# A nanobody on the edge of UmuD

The surface covered here belongs to bacterial UmuD, a component of DNA polymerase V. It consists of strands bearing mostly hydrophobic side chains, bordered by loops that offer charged groups and backbone hydrogen-bonding partners. The binder is a nanobody (VHH) that meets this surface mainly through CDR2 and CDR3.

Target sequence: MASEKGLYVTEIIPYEQHTHIECQLLLQRAPAGFPSPGDDYIDKTLDLNELVIKHPAATFFLRVQGESMKDAGIFDGDILVVDRSLEAVSNDIVVAVLNGDLVVKKLEITNDSRIRLVASNSSYTPIEITQDMKFEIWGVVTYSLHPHKFKRIP

Starting nanobody: QVQLQESGGGLVQAGGSLRLSCAASGSLSSFITSGWYRQAPGKEREFVATIISTGSTNYADSVKGRFTISRDNAKNTVYLQMNSLKPEDTAVYYCAVGRGIVTQLPEAYRYWGQGTQVTVSS

Backbone model:
């Protein structure tokens, strides 16, 4: 299944809400060497679903494979958070359908409205979108999840 | 601040043709994506066709080979040519545009027309 198109999608999982879990988010607003201790901290809670899922009905998790986007911090085996309700603009990381394949690329739109799909990896050649290509944007990547201690996301 | 107005709908017999027009109040060339959607009573708005600035088009499977989207930036107008119409094509047809590239989901568009009724009799 190795694709010459770089990073490709191996799994698409719709969002389904199961829990609300709030964790403490530690904030430090003062520069080093500063102010009164009581007012320097803002204790907030963070529910990761609320942070990363803005449009639940349009949000999907995509497992990806390949190295074409490594300079954008997207690595083999990552899970991407993709929102299909967002308009894709220049410099967005997108999931595109290109000639029947789902690929992950950076979108470039020039001032004269030409469209390119660009890998974030110098080893890959940009793809100019022409009229004869079957091309559409499937969704916009908003976050990526990369495991460090646990090597694999089940 | 763009306004879109569809026209060209009406009553047509099965097998007939209609051409829908969508006039934009602003410069259409500033929008990368133009699309047509339709909504039958009691159903959700569904994708029909899109065209982007490169000339690349996409169509719903149900209309491929029968419908053609085009746009004319000089006239600030998007067109939908509908041939070989069927009763199941009966719906209100809506025009939409996006400044960037918009997915097929209706929720991804912010600029919509008011709609034009197409009724195909058997």

All structures and changes in binding described here are computed, not measured. Residues are numbered sequentially along each chain, without an antibody numbering scheme.

In the starting model, the nanobody's CDR3 runs along the target loop from Arg84 to Ala88 and sets Ile101 against the strands. CDR2 lies beside the target's Ser113, Ile115, Met133 and Phe135, while Ile32 of CDR1 meets the target's Ile109 and Ser113. Every substitution is in the nanobody, and each variant is compared with its parent, the best design up to that point.

## CDR3 beside the Arg84 loop

In the computational screen, L105F is predicted to leave binding essentially unchanged. Leu105 of CDR3 rests against the target's Arg84. Phenylalanine keeps that contact and also reaches the target's Ala58 and Phe60. There seems to be room for a ring here but little reward for it, and the starting design remains the parent.

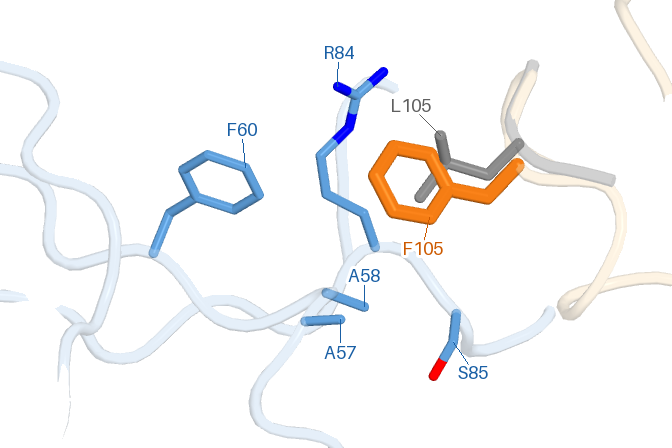
L105F near the target's Ala58, Phe60 and Arg84, with the old side chain in gray, the new one in orange and target residues in blue. Here and below, any dashes link polar atoms that lie close in one sampled model; the text goes by what most predictions agree on, which may be fewer bonds.

With G98A, the nanobody is predicted to grip the target better. Position 98, at the base of CDR3, only grazes the target's Glu87 as either glycine or alanine. The new contacts appear elsewhere: the nanobody's Asn58 now meets the target's Glu136, and its Thr103 meets the target's Trp138. Alanine allows fewer backbone conformations than glycine, so it may help by steadying the loop. This variant becomes the parent.

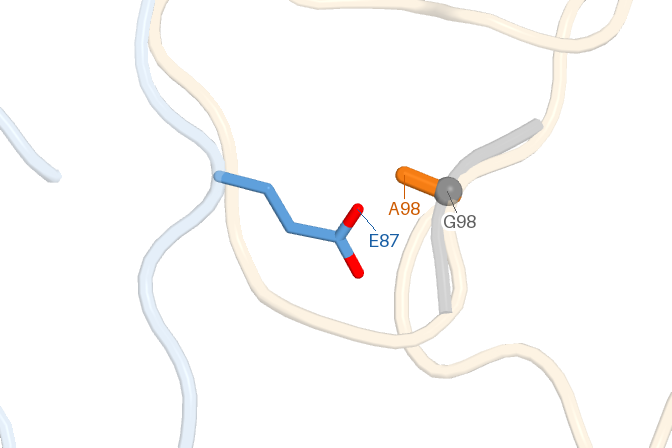
G98A beside the target's Glu87.

## CDR2 and CDR3 on either side of Phe135

When S56V and T103S are introduced together, predicted binding improves. In CDR2, Ser56 hydrogen-bonds to the backbone of the target's Met133; valine trades that bond for packing against the target's Gln131 and Phe135, a plausible use of a small nonpolar side chain. In CDR3, Ser103 keeps threonine's packing and backbone hydrogen bond with the target's Arg84, but no longer reaches its Ile137 and Trp138. The nanobody's Thr54 and Asn58 also lose contact with the target's Ile129 and Glu136, respectively. Neither substitution can be credited alone, and both are carried forward.

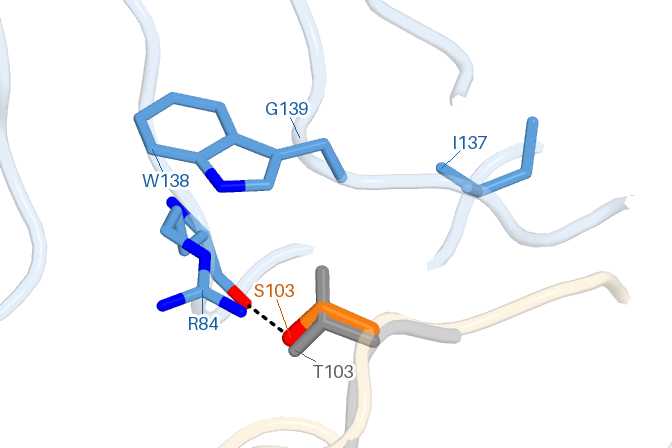
T103S among the target's Arg84, Ile137, Trp138 and Gly139.

The variant with V56Y and V102I, set against this parent, is a far weaker binder by prediction. Tyr56 spreads over the target's Ile129, Thr130, Gln131 and Phe135 and hydrogen-bonds to the backbone of Met133 and Phe135. Ile102 lies against the target's Glu87, as valine does. The nanobody's Thr57 gains a hydrogen bond to the target's Gln131, and its Ala98 closes on Glu87.

Meanwhile, the nanobody's Ile52 leaves the target's Phe135, and both Ile32 and Ser53 let go of the target's Ser113. The large ring may make its contacts by displacing its neighbors, although a cost from Ile102 cannot be excluded. The parent stays.

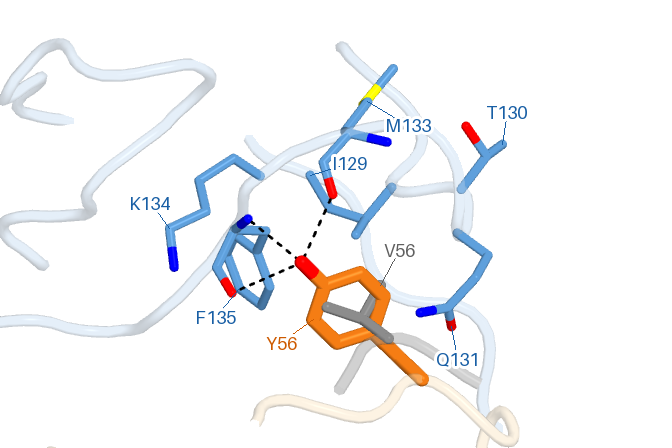
V56Y beside the target's Ile129, Thr130, Gln131, Met133 and Phe135.

Pairing V56Y with S103L is predicted to weaken binding severely. The variant cannot be placed reliably on the target, so its contacts are unknown. Leucine lacks the hydroxyl that Ser103 offers to the backbone of the target's Arg84, and tyrosine again puts bulk where Val56 sits against the target's Gln131 and Phe135. Tyr56 is common to this variant and the previous one, which makes it suspect, but neither isolates it. The pair is dropped.

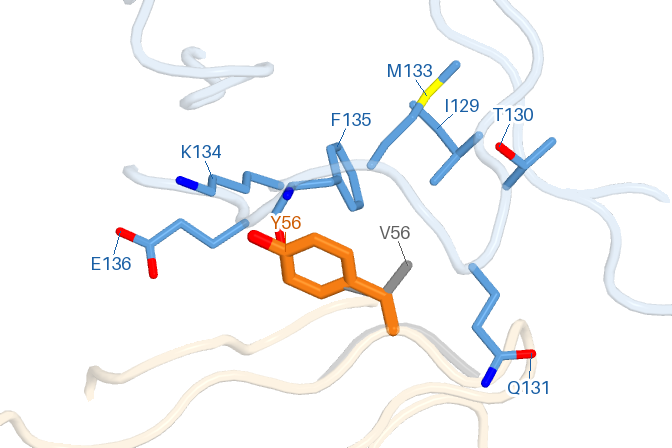
V56Y, laid onto the earlier design's pose, near the target's Gln131, Met133, Phe135 and Glu136.

With I101N and S103D, the modelled grip is far worse, and again no trustworthy pose emerges. In the parent, Ile101 nestles among the target's Leu107, Ile109, Ile115, Phe135 and Ile137, a poor environment for a polar amide. Aspartate at 103 might seem suited to the target's Arg84, but the serine's hydrogen bond is to that residue's backbone, and a carboxylate cannot serve as a donor as a hydroxyl can. Either change could be responsible, and neither is kept.

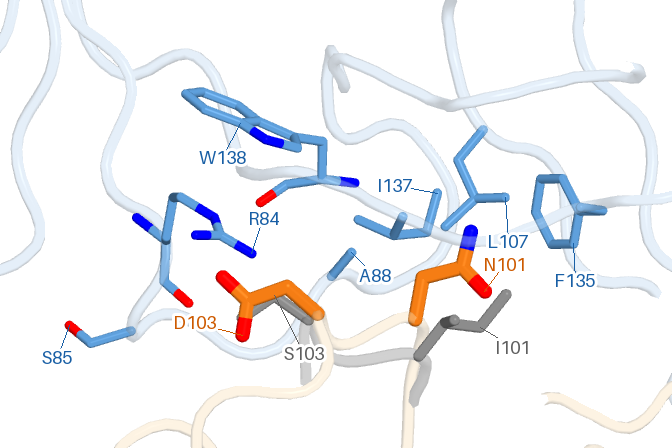
I101N and S103D, laid onto the earlier design's pose, with the target's Arg84, Ala88, Leu107, Phe135 and Ile137.

## The tip of CDR2 and the base of CDR3

When T54A is introduced, predicted binding is left about where it was. Thr54, at the tip of CDR2, leans on the target's Ile115. Alanine touches the target's Ile129 instead, while the nanobody's Ile52 picks up Ile115. Small side chains seem able to share out this surface in more than one way. The parent keeps its threonine.

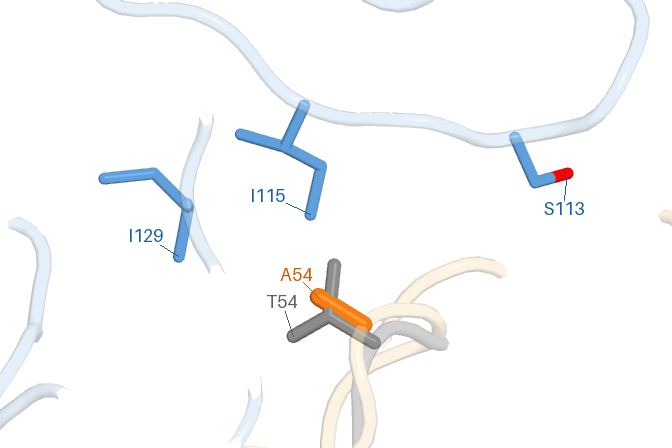
T54A near the target's Ser113, Ile115 and Ile129.

The A98K variant is expected to be a much weaker binder than the parent. Where alanine only brushes the target's Glu87, lysine lies against it and forms a salt bridge, so the contacts do not explain the loss. A long charged side chain may strain the base of CDR3, or cost more to strip of water than the bridge returns. Ala98 stays.

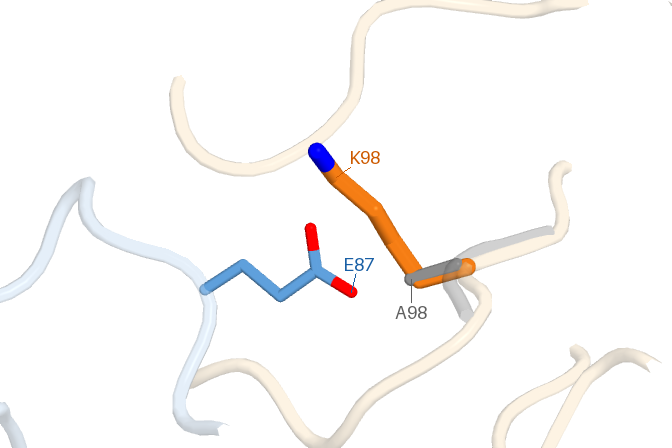
A98K beside the target's Glu87.

T54W is predicted to weaken binding. Tryptophan gives up threonine's contact with the target's Ile115, settles against its Arg114 and makes a backbone hydrogen bond to its Gln131. The nanobody's Ile32 loses the target's Ser113, and its Val56 loses Gln131. Since alanine is tolerated here, the likelier problem is the bulk of the indole rather than the absence of threonine. The substitution is not kept.

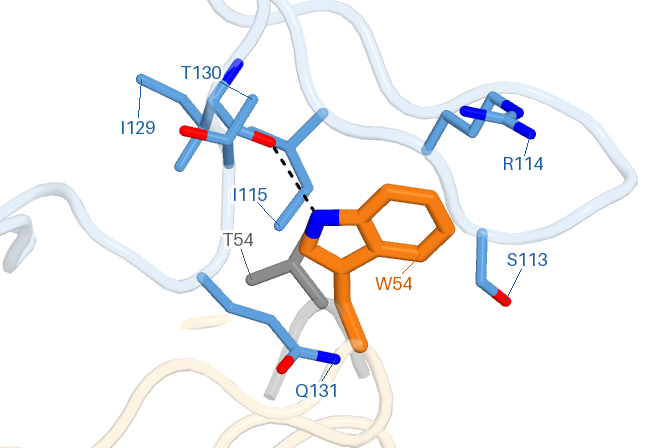
T54W near the target's Ser113, Arg114, Ile115 and Gln131.

## The rim at Glu136 and Gln131

With Q104R and L105F, the nanobody's computed grip is about the same as the parent's. Gln104 of CDR3 hydrogen-bonds to the target's Glu136; arginine lies along that glutamate and forms a salt bridge, and the nanobody's Asn58 regains contact with it. Phe105 again adds the target's Ala58 and Phe60 to leucine's contact with Arg84. L105F alone was neutral in the starting design, so the charge pair probably offers little beyond the hydrogen bond it replaces. The parent is unchanged.

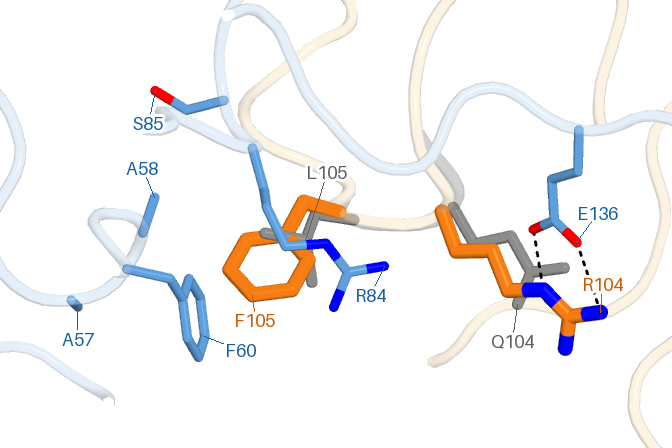
Q104R and L105F with the target's Ala58, Phe60, Arg84 and Glu136.

When G55E is introduced, modelled binding hardly moves. Gly55 of CDR2 makes only glancing contact with the target's Gln131, and glutamate rests against it without a hydrogen bond. The carboxylate can probably stay in water, costing and contributing little. Glycine is retained.

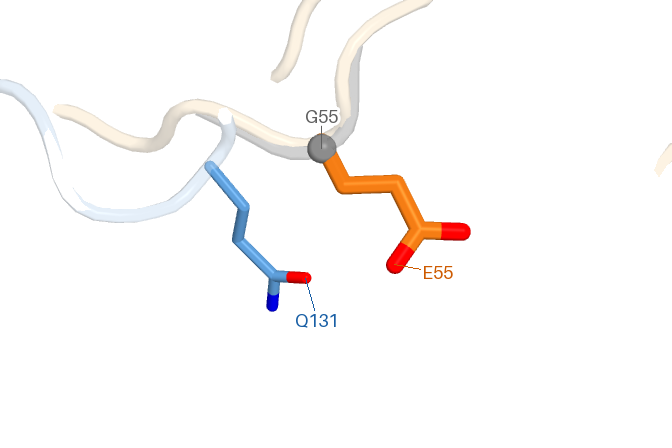
G55E beside the target's Gln131.

## The hydrophobic patch and its borders

The I101N variant, now with no second substitution, is computed to be a far weaker binder. Asn101 keeps the main-chain hydrogen bond to the target's Ala88 and still touches its Ile137, but loses Leu107, Ile109, Ile115 and Phe135. New packing between the nanobody's Gln104 and the target's Glu136 does not compensate. The likely cause is a polar group leaving a hydrophobic patch poorly covered. This substitution could by itself account for the earlier predicted loss with I101N and S103D, so the effect of Asp103 remains unknown. Ile101 stays.

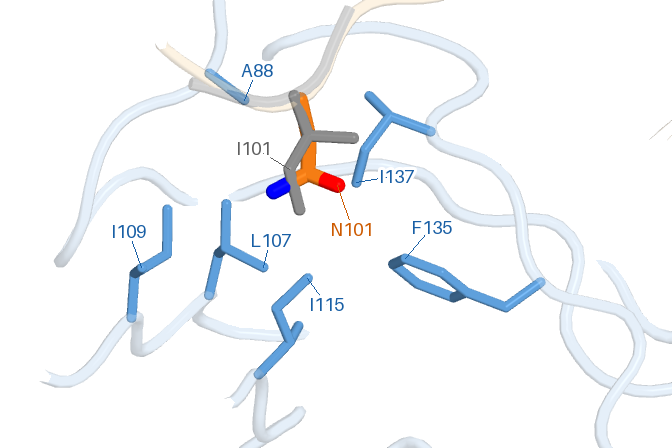
I101N among the target's Ala88, Leu107, Ile109, Ile115, Phe135 and Ile137.

S53D and N58K together are predicted to weaken binding. In the parent, these CDR2 residues hydrogen-bond to the target's backbone, Ser53 at Ser113 and Asn58 at Phe135. Asp53 still touches and hydrogen-bonds to Ser113, though no longer to its backbone. Lys58 exchanges its bond for packing and a salt bridge with the target's Glu136, and the nanobody's Ile32 slips off Ser113. The backbone bonds may position CDR2 better than their replacements do, but the two effects cannot be separated. Neither is carried forward.

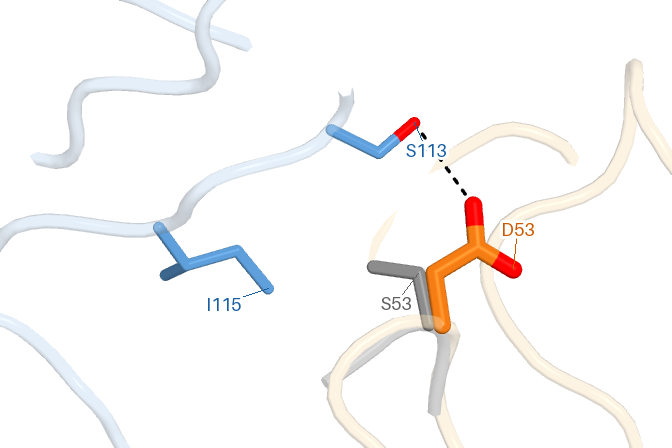
S53D near the target's Ser113 and Ile115.

With I101Y, the nanobody is expected to grip the target far worse. Tyrosine preserves the main-chain bond to the target's Ala88 and contacts its Ile109, Ile115 and Ile137, but misses Leu107 and Phe135. The nanobody's Gln104 gains packing on the target's Glu136, while Ile32 and Ser53 both come away from the target's Ser113. Taken with asparagine, this suggests that the patch needs a nonpolar side chain of the right shape, which neither a small amide nor a broad phenol supplies. The parent stands.

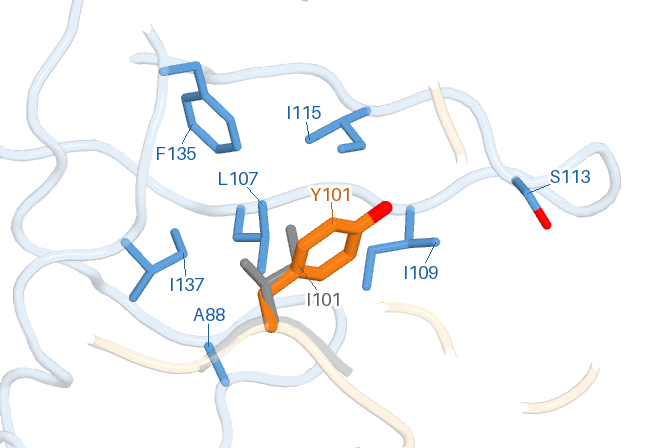
I101Y among the target's Leu107, Ile109, Ser113, Ile115, Phe135 and Ile137.

When V102P is introduced, predicted binding improves. Val102 lies against the target's Glu87, whereas proline only skims its Leu86, Glu87, Ala88 and Ile137. The gains are elsewhere, with the nanobody's Ile52 reaching the target's Ile115 and its Ala98 settling against Glu87. Proline restricts the backbone and may hold CDR3 in a suitable shape right beside Ile101. This variant becomes the parent.

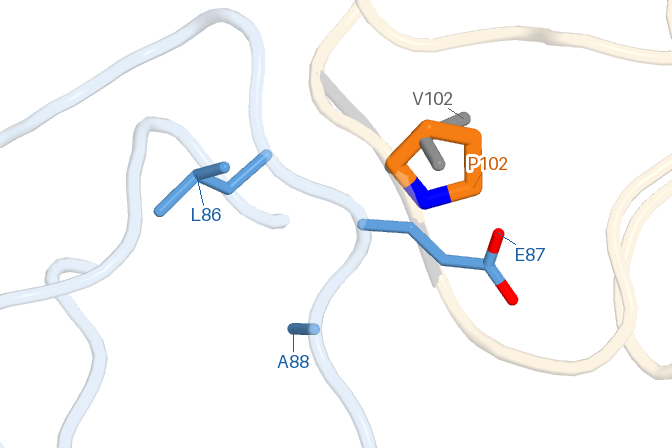
V102P beside the target's Leu86, Glu87 and Ala88.

## The complex as a whole

The best design overall carries S56V, G98A, V102P and T103S. It is predicted to bind far better than the starting nanobody, and its interface is modelled with confidence.

Final nanobody: QVQLQESGGGLVQAGGSLRLSCAASGSLSSFITSGWYRQAPGKEREFVATIISTGVTNYADSVKGRFTISRDNAKNTVYLQMNSLKPEDTAVYYCAVARGIPSQLPEAYRYWGQGTQVTVSS

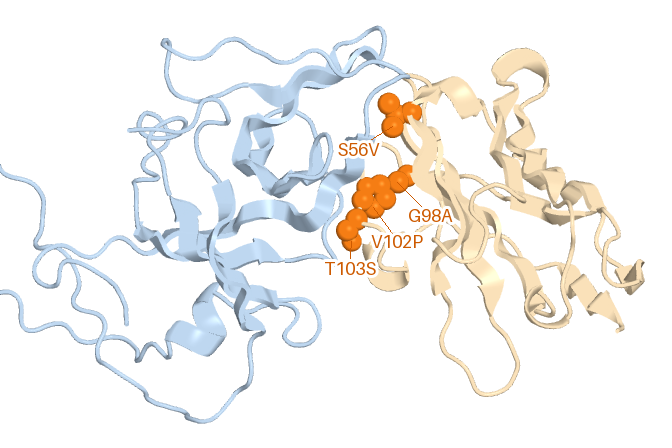
The final complex, with the target in pale blue, the nanobody in pale orange and the side chains that differ from the start as orange spheres.

## What this surface asks of a binder

The predictions favor a branched aliphatic anchor, Ile101, on the patch formed by the target's Leu107, Ile109, Ile115, Phe135 and Ile137. Backbone hydrogen bonds hold the surrounding loop, from the nanobody's Arg99 and Gly100 to the target's Glu87, and from Ile101 to its Ala88. Alanine at 98 and proline at 102 are favored, probably for shaping CDR3, and a small hydroxyl-bearing residue at 103 suits the backbone of the target's Arg84.

In CDR2, the models favor compact side chains: Ile52 and Val56 against the target's Phe135, a small residue at 54, and Ser53 and Asn58 bonded to the target's backbone. The contact between the nanobody's Ile32 and the target's Ser113 looks worth preserving, since its loss always accompanies weaker predicted binding. Positions 55, 104 and 105 tolerate the changes tried without benefiting.

The predictions argue against asparagine or tyrosine at 101, lysine at 98, tryptophan at 54 and, less certainly, tyrosine at 56. No variant that adds a salt bridge to the target's Glu87 or Glu136 improves predicted binding, so a close fit to the hydrophobic patch and the neighboring backbone is the better aim.